Client: The site that interests me centres on a phenylalanine in an Hpt domain-containing protein from Christensenella.

The target sequence is: MTFQEAAEKYSGQGIDLKDVLKRMGGNESLCVKFLHKFLEDQTYGEFCTAYGKDDMRQAMVHAHTLKGLGGNLGLRGVYEQSACIVDKLRSGETDIAREAQALKEAYEAAVDTIKRIG

My starting minibinder is: MSEDEELIERKRRRFESAKEEALEVLKEFGDNLLAVAAFGFYAGAEFVDEEEIEELLELAEERGAKDSPEELLEALEEYFEEDLEELLEELD

How do they fit together?

Consultant: That phenylalanine is target F34, covered by the binder's second helix. The following binder loop lies by target K67 and N72, while the first and fourth helices meet around target V61. All structures here are computed, and each mutation's effect is inferred from a prediction rather than measured. Every mutant is built on and compared with the reference, the best design so far.

Client: Would A45→R with E46→K in the binder disrupt binding?

Consultant: Yes, predicted binding is weaker, so the starting design remains the reference. In its loop, A45 makes a backbone hydrogen bond to target N72, and E46 forms a salt bridge with target K67. The mutant cannot be placed reliably. Added positive charge near K67 may be repelled, but neither mutation can be singled out.

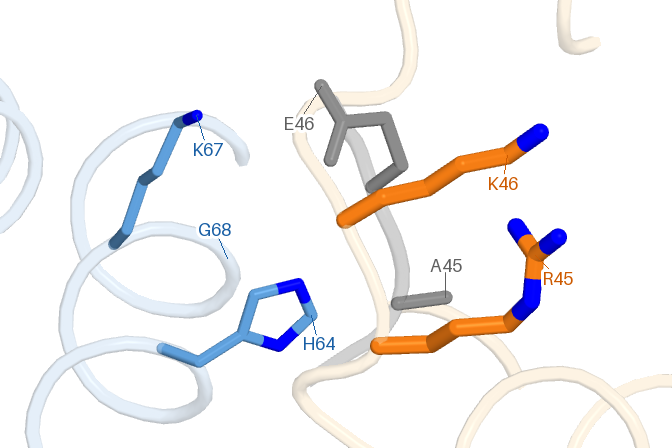
Binder A45→R and E46→K near target H64, K67 and G68, with old side chains gray, new ones orange and target residues blue. In every panel, a dashed line is a polar contact in that particular model; the text counts only contacts that most of the models share.

Client: Is the mutant with F29→Y and F47→P a better binder than the reference?

Consultant: Yes, it is predicted to be better, and both mutations carry forward. In the first helix, Y29 rests on target L30 as F29 does. In the loop, F47 only grazes target R23 and N72, whereas P47 sits against R23 and G71. Proline may fit more closely and stiffen the loop, though its share of the gain is unknown.

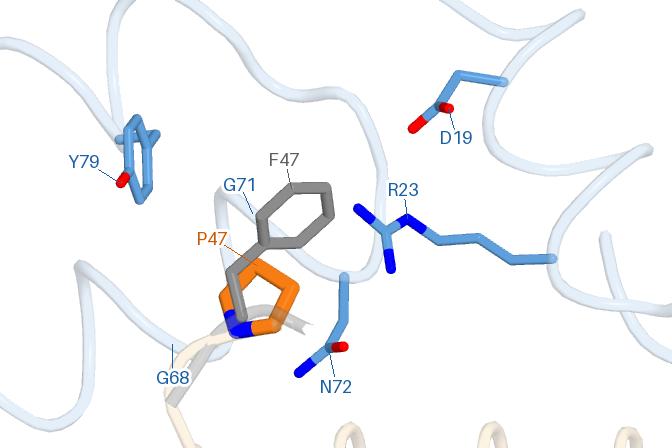
Binder F47→P near target R23, G71 and N72.

Client: What happens to binding with L87→V?

Consultant: Predicted binding goes up, and V87 joins the reference. This fourth-helix position keeps contact with target V61 and H64 but gives up M60. Binder E90 now reaches M60 and gains a backbone hydrogen bond with target R57, so the shorter side chain may let the helix settle differently.

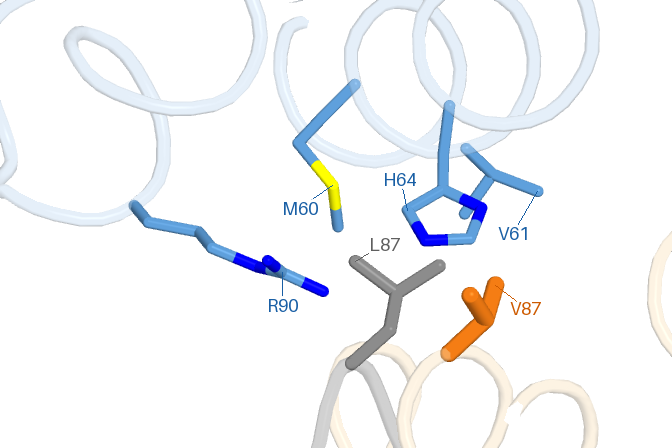
Binder L87→V among target M60, V61, H64 and R90.

Client: Does A45→L reduce affinity?

Consultant: No, it raises the predicted affinity, so L45 stays. Either loop residue makes the same backbone hydrogen bond to target N72, which leaves the gain without a clear local explanation. Elsewhere, binder L7 picks up target H62, and binder V87 picks up target M60.

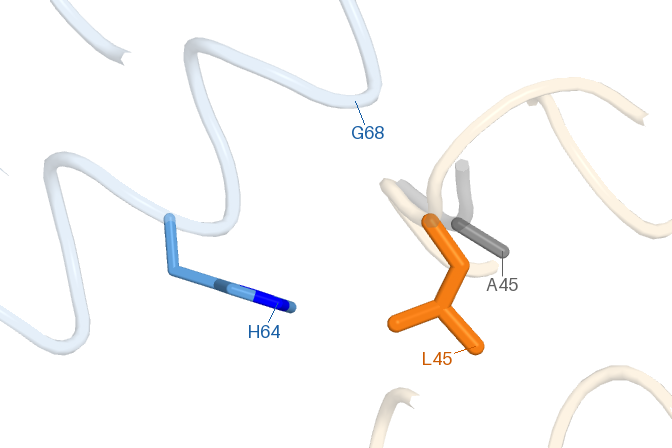
Binder A45→L near target H64 and G68.

Client: If Y42→R were built, would it beat the reference?

Consultant: Probably not; it is predicted to fall far short, and Y42 stays. From the second helix, tyrosine lies against target F34. Arginine trades that for a salt bridge with target D41, while binder L7 and K11 lose contact with target H62 and V61. An exposed charge pair seems a poor substitute for aromatic packing here.

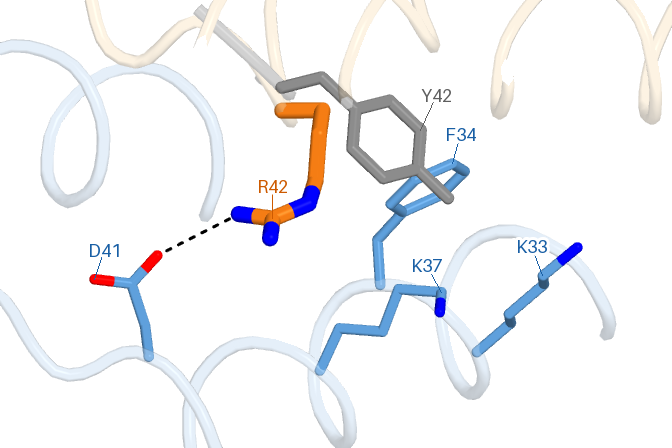
Binder Y42→R near target K33, F34, K37 and D41.

Client: Is L33→R with E90→A expected to enhance or reduce affinity?

Consultant: It is expected to reduce it greatly, so neither is kept. Binder position 33, in the second helix, only skims target R23 either way, but arginine brings a like charge near it. In the fourth helix, A90 loses the glutamate's packing against target M60 and the backbone hydrogen bond with target R57. This pair alone cannot show which mutation is responsible.

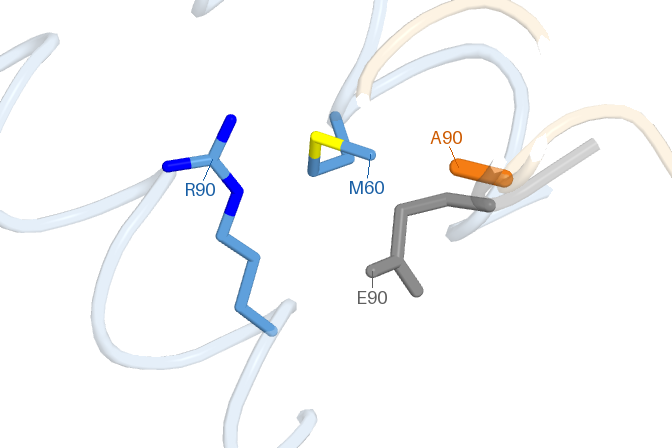
Binder E90→A near target M60 and R90.

Client: Would E90→K disrupt binding?

Consultant: Yes, severely in the prediction, and the reference stands. The glutamate's contacts with target R57 and M60 disappear, and lysine finds no lasting partner. With target R57 and R90 in this region, repulsion between positive charges is a plausible cause.

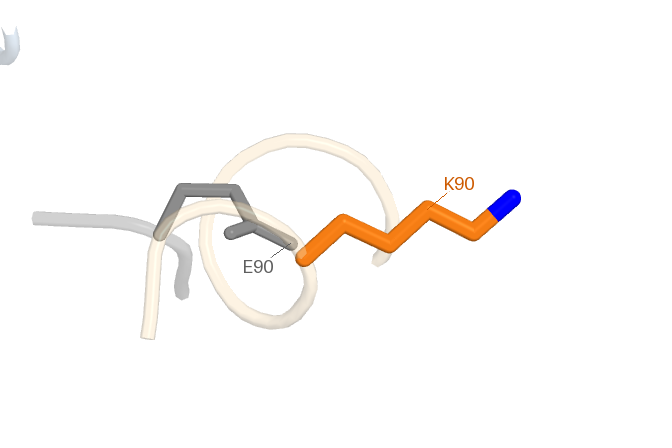
Binder E90→K, with the old binder laid onto the new pose and no target residue close enough to draw.

Client: Does P47→S with E50→R make a better binder than the reference?

Consultant: No, it is modelled as much poorer, and both are dropped. P47 nestles against target R23, G71 and N72; serine hydrogen-bonds to R23 and the G71 backbone but no longer packs against N72. In the third helix, binder E50 has a salt bridge with target K22 that arginine cannot make. A looser loop, the charge reversal or both could outweigh the new hydrogen bonds.

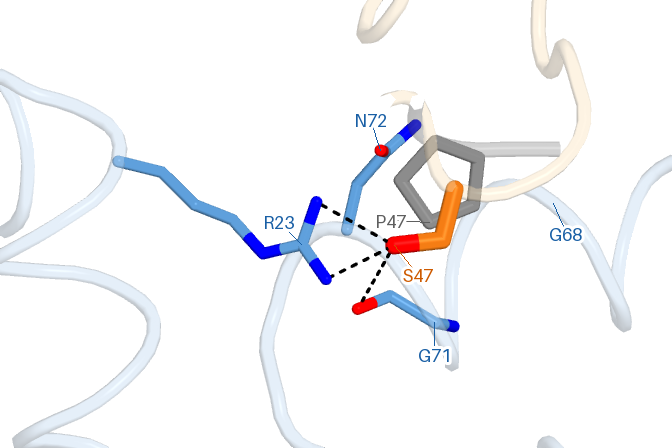
Binder P47→S near target R23, G68, G71 and N72.

Client: What happens to binding with L34→Q, E46→D and D83→E together?

Consultant: It is predicted to rise, and all three enter the reference. In the second helix, Q34 keeps the leucine's contact with target N27 and L30 and adds hydrogen bonds to N27 and the backbone of target M24. An amide appears to suit this partly polar edge. Binder D46 preserves the loop's salt bridge with target K67. In the fourth helix, the longer E83 keeps a hydrogen bond to target H64 and also leans against it. The credit belongs to the set.

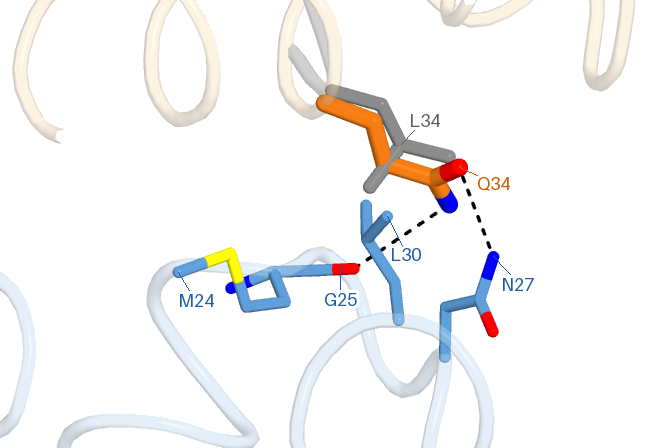
Binder L34→Q near target M24, G25, N27 and L30.

Client: Does F41→S reduce affinity?

Consultant: Yes, computed affinity falls, so F41 stays. Its ring reaches from the second helix into a pocket formed by target F34, K37, L69, N72 and L73. Serine touches only F34, presumably leaving that largely hydrophobic space underfilled.

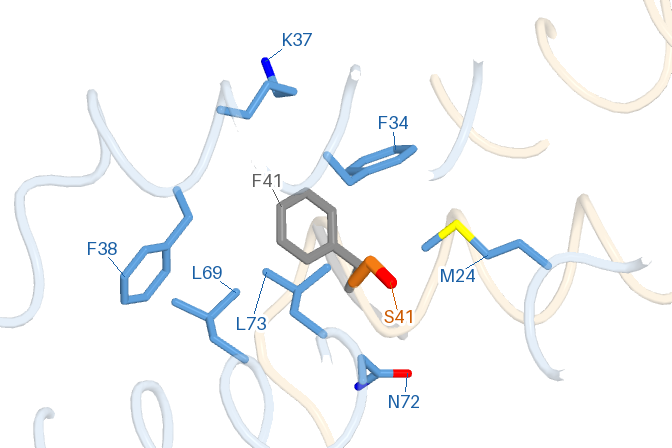
Binder F41→S among target F34, K37, L69, N72 and L73.

Client: Should I expect R10→M with D46→A to enhance or reduce affinity?

Consultant: Expect a large reduction; neither carries forward. In the first helix, R10 only brushes target E46 and H62, while methionine lies against target V61 and H62. In the binder's loop, A46 forfeits the salt bridge to target K67. Removing either charged side chain could be costly, and the new packing apparently does not compensate.

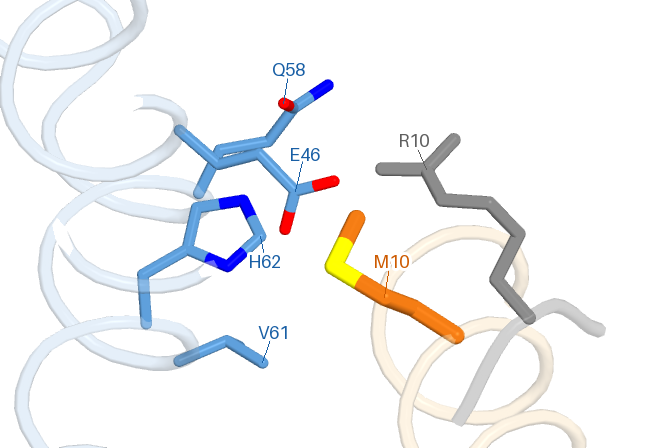
Binder R10→M near target E46, Q58, V61 and H62.

Client: Would K11→M disrupt binding?

Consultant: No, predicted binding looks about the same, and the reference keeps K11. Both side chains reach target V61 from the first helix, but methionine lacks the lysine's hydrogen bond to target T65. That bond may be worth little, or a more hydrophobic contact may offset its loss.

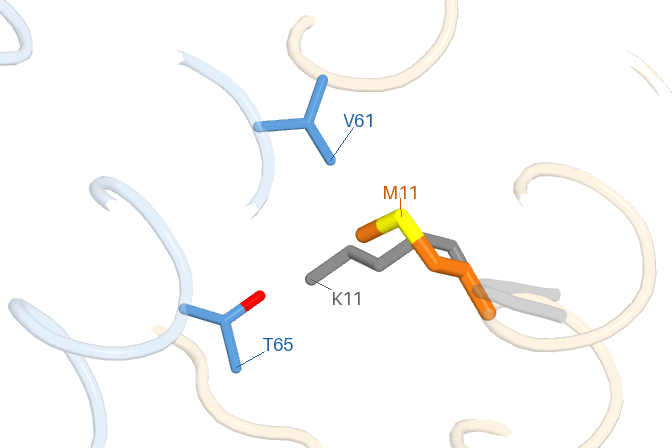
Binder K11→M near target V61 and T65.

Client: Is the E3→H mutant a better binder than the reference?

Consultant: No, it is predicted to be far poorer, so E3 stays. At the start of the first helix, E3 has a salt bridge with target K53 and a backbone hydrogen bond with target Q58, despite lying near the negative target D55. Histidine hydrogen-bonds to D55 and Q58 but loses the bridge, which suggests that pairing with K53 matters more than easing the repulsion.

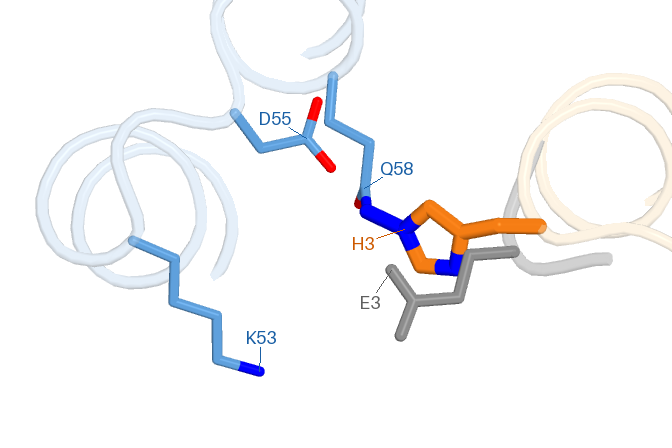
Binder E3→H near target K53, D55 and Q58.

Client: What happens to binding with R10→Y, A22→F and F39→Y?

Consultant: It drops sharply in the prediction, and none is kept. Y10 settles against target V61 and H62, where arginine has little contact. Binder positions 22 and 39 have no stable target partner before or after, though they could alter the binder's own packing. Binder E83 also lets go of target H64. The cause cannot be pinned on one mutation.

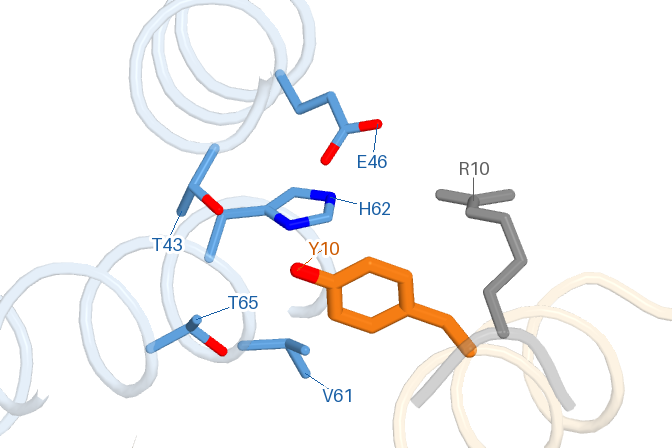
Binder R10→Y near target E46, V61 and H62.

Client: Does E3→K reduce affinity?

Consultant: Yes, modelled affinity is lower, and E3 again stays. Lysine might seem a match for target D55, but it hardly reaches D55 or Q58, and the bonds with target K53 and Q58 are gone. As with histidine, losing the acid opposite K53 is the likely cost.

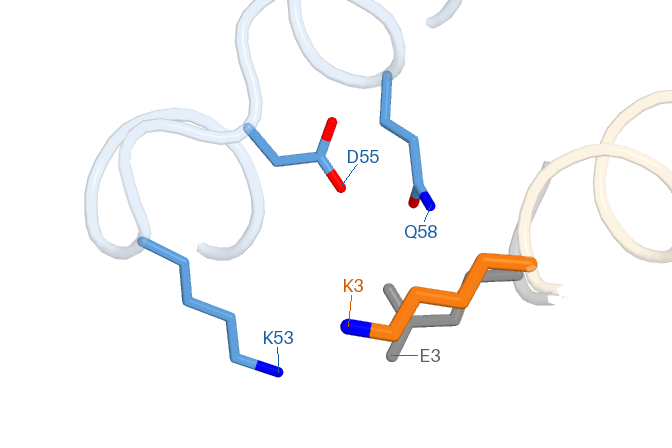
Binder E3→K near target K53, D55 and Q58.

Client: Assuming K11→M with E90→A were built, would it beat the reference?

Consultant: Most likely yes, by the prediction, and both are adopted. M11 keeps contact with target V61 without the hydrogen bond to target T65. A90 gives up target M60 but this time retains the backbone hydrogen bond with target R57. Since K11→M alone is neutral, E90→A appears to make the difference, at least alongside M11, though these contacts do not explain why. Its earlier poor showing may reflect L33→R or the different reference.

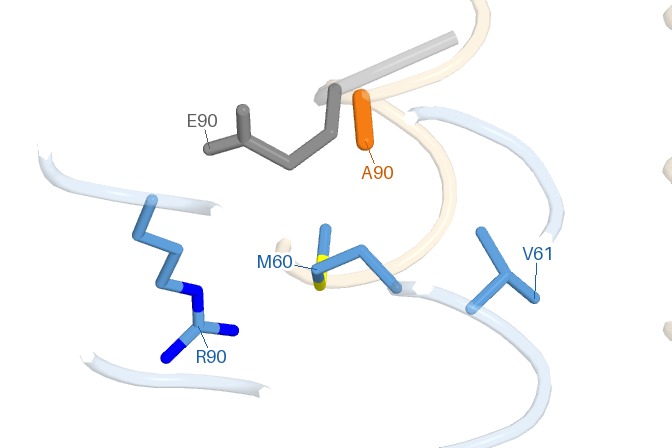
Binder E90→A near target M60, V61 and R90.

Client: Is R10→Y with G40→A expected to enhance or reduce affinity?

Consultant: It is expected to reduce it greatly, so the reference holds. Here binder R10 has a salt bridge with target E46, which tyrosine exchanges for contact with target V61 and H62. Binder E3 also loses its bonds with target K53 and Q58. Position 40, in the binder's second helix, only grazes target N72 either way. Every mutant replacing R10 fares much worse, which points to the arginine, although it is never changed alone.

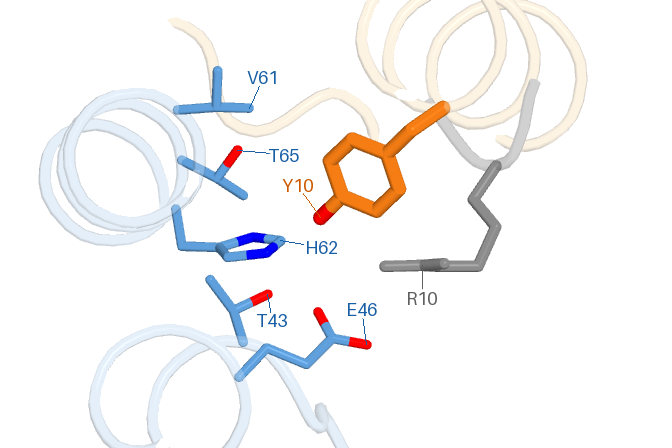
Binder R10→Y near target T43, E46, V61, H62 and T65.

Client: Which design is best overall?

Consultant: The one carrying K11→M, F29→Y, L34→Q, A45→L, E46→D, F47→P, D83→E, L87→V and E90→A. It is predicted to bind far better than the starting design, with a confidently modelled interface.

Its sequence is: MSEDEELIERMRRRFESAKEEALEVLKEYGDNLQAVAAFGFYAGLDPVDEEEIEELLELAEERGAKDSPEELLEALEEYFEEELEEVLEALD

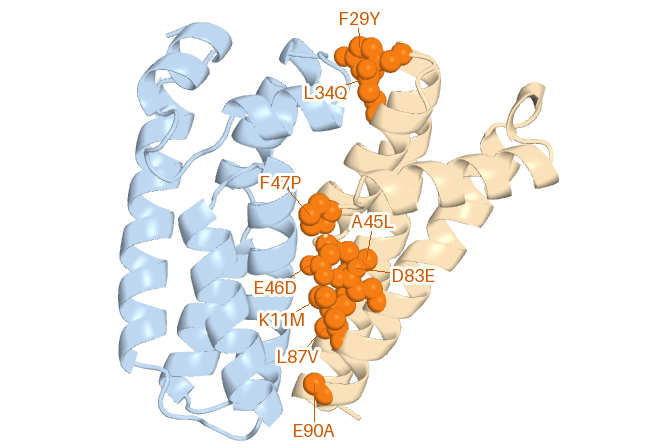
The whole final complex, with the target pale blue, the binder pale orange and side chains that differ from the start as orange spheres.

Client: So what does this target want from a binder?

Consultant: The predictions favor an aromatic centre, with binder F41 and Y42 against target F34, and F41 reaching on to target L69 and L73. A second hydrophobic patch, around target V61, takes binder L7, V87 and L91, with methionine or lysine at position 11. In the loop, they favor L45, whose backbone bonds to target N72, and the best design places P47 against target G71 and N72.

Around these patches they favor complementary charges: binder E3 opposite target K53, binder D46 opposite target K67, and binder R10 opposite target E46. Side chains that both pack and hydrogen-bond suit the edges, as binder Q34 does at target N27 and binder E83 at target H64. Apart from E3, the evidence for these polar positions, and for P47, comes from combined mutations.

They disfavor replacing the central aromatics with serine or arginine, and trading the salt bridges for extra packing or hydrogen bonds. Binder position 90 can take alanine, but lysine should be avoided there. Every mutant that introduces a lysine or arginine is predicted to bind less well, plausibly because this face of the target already carries so many.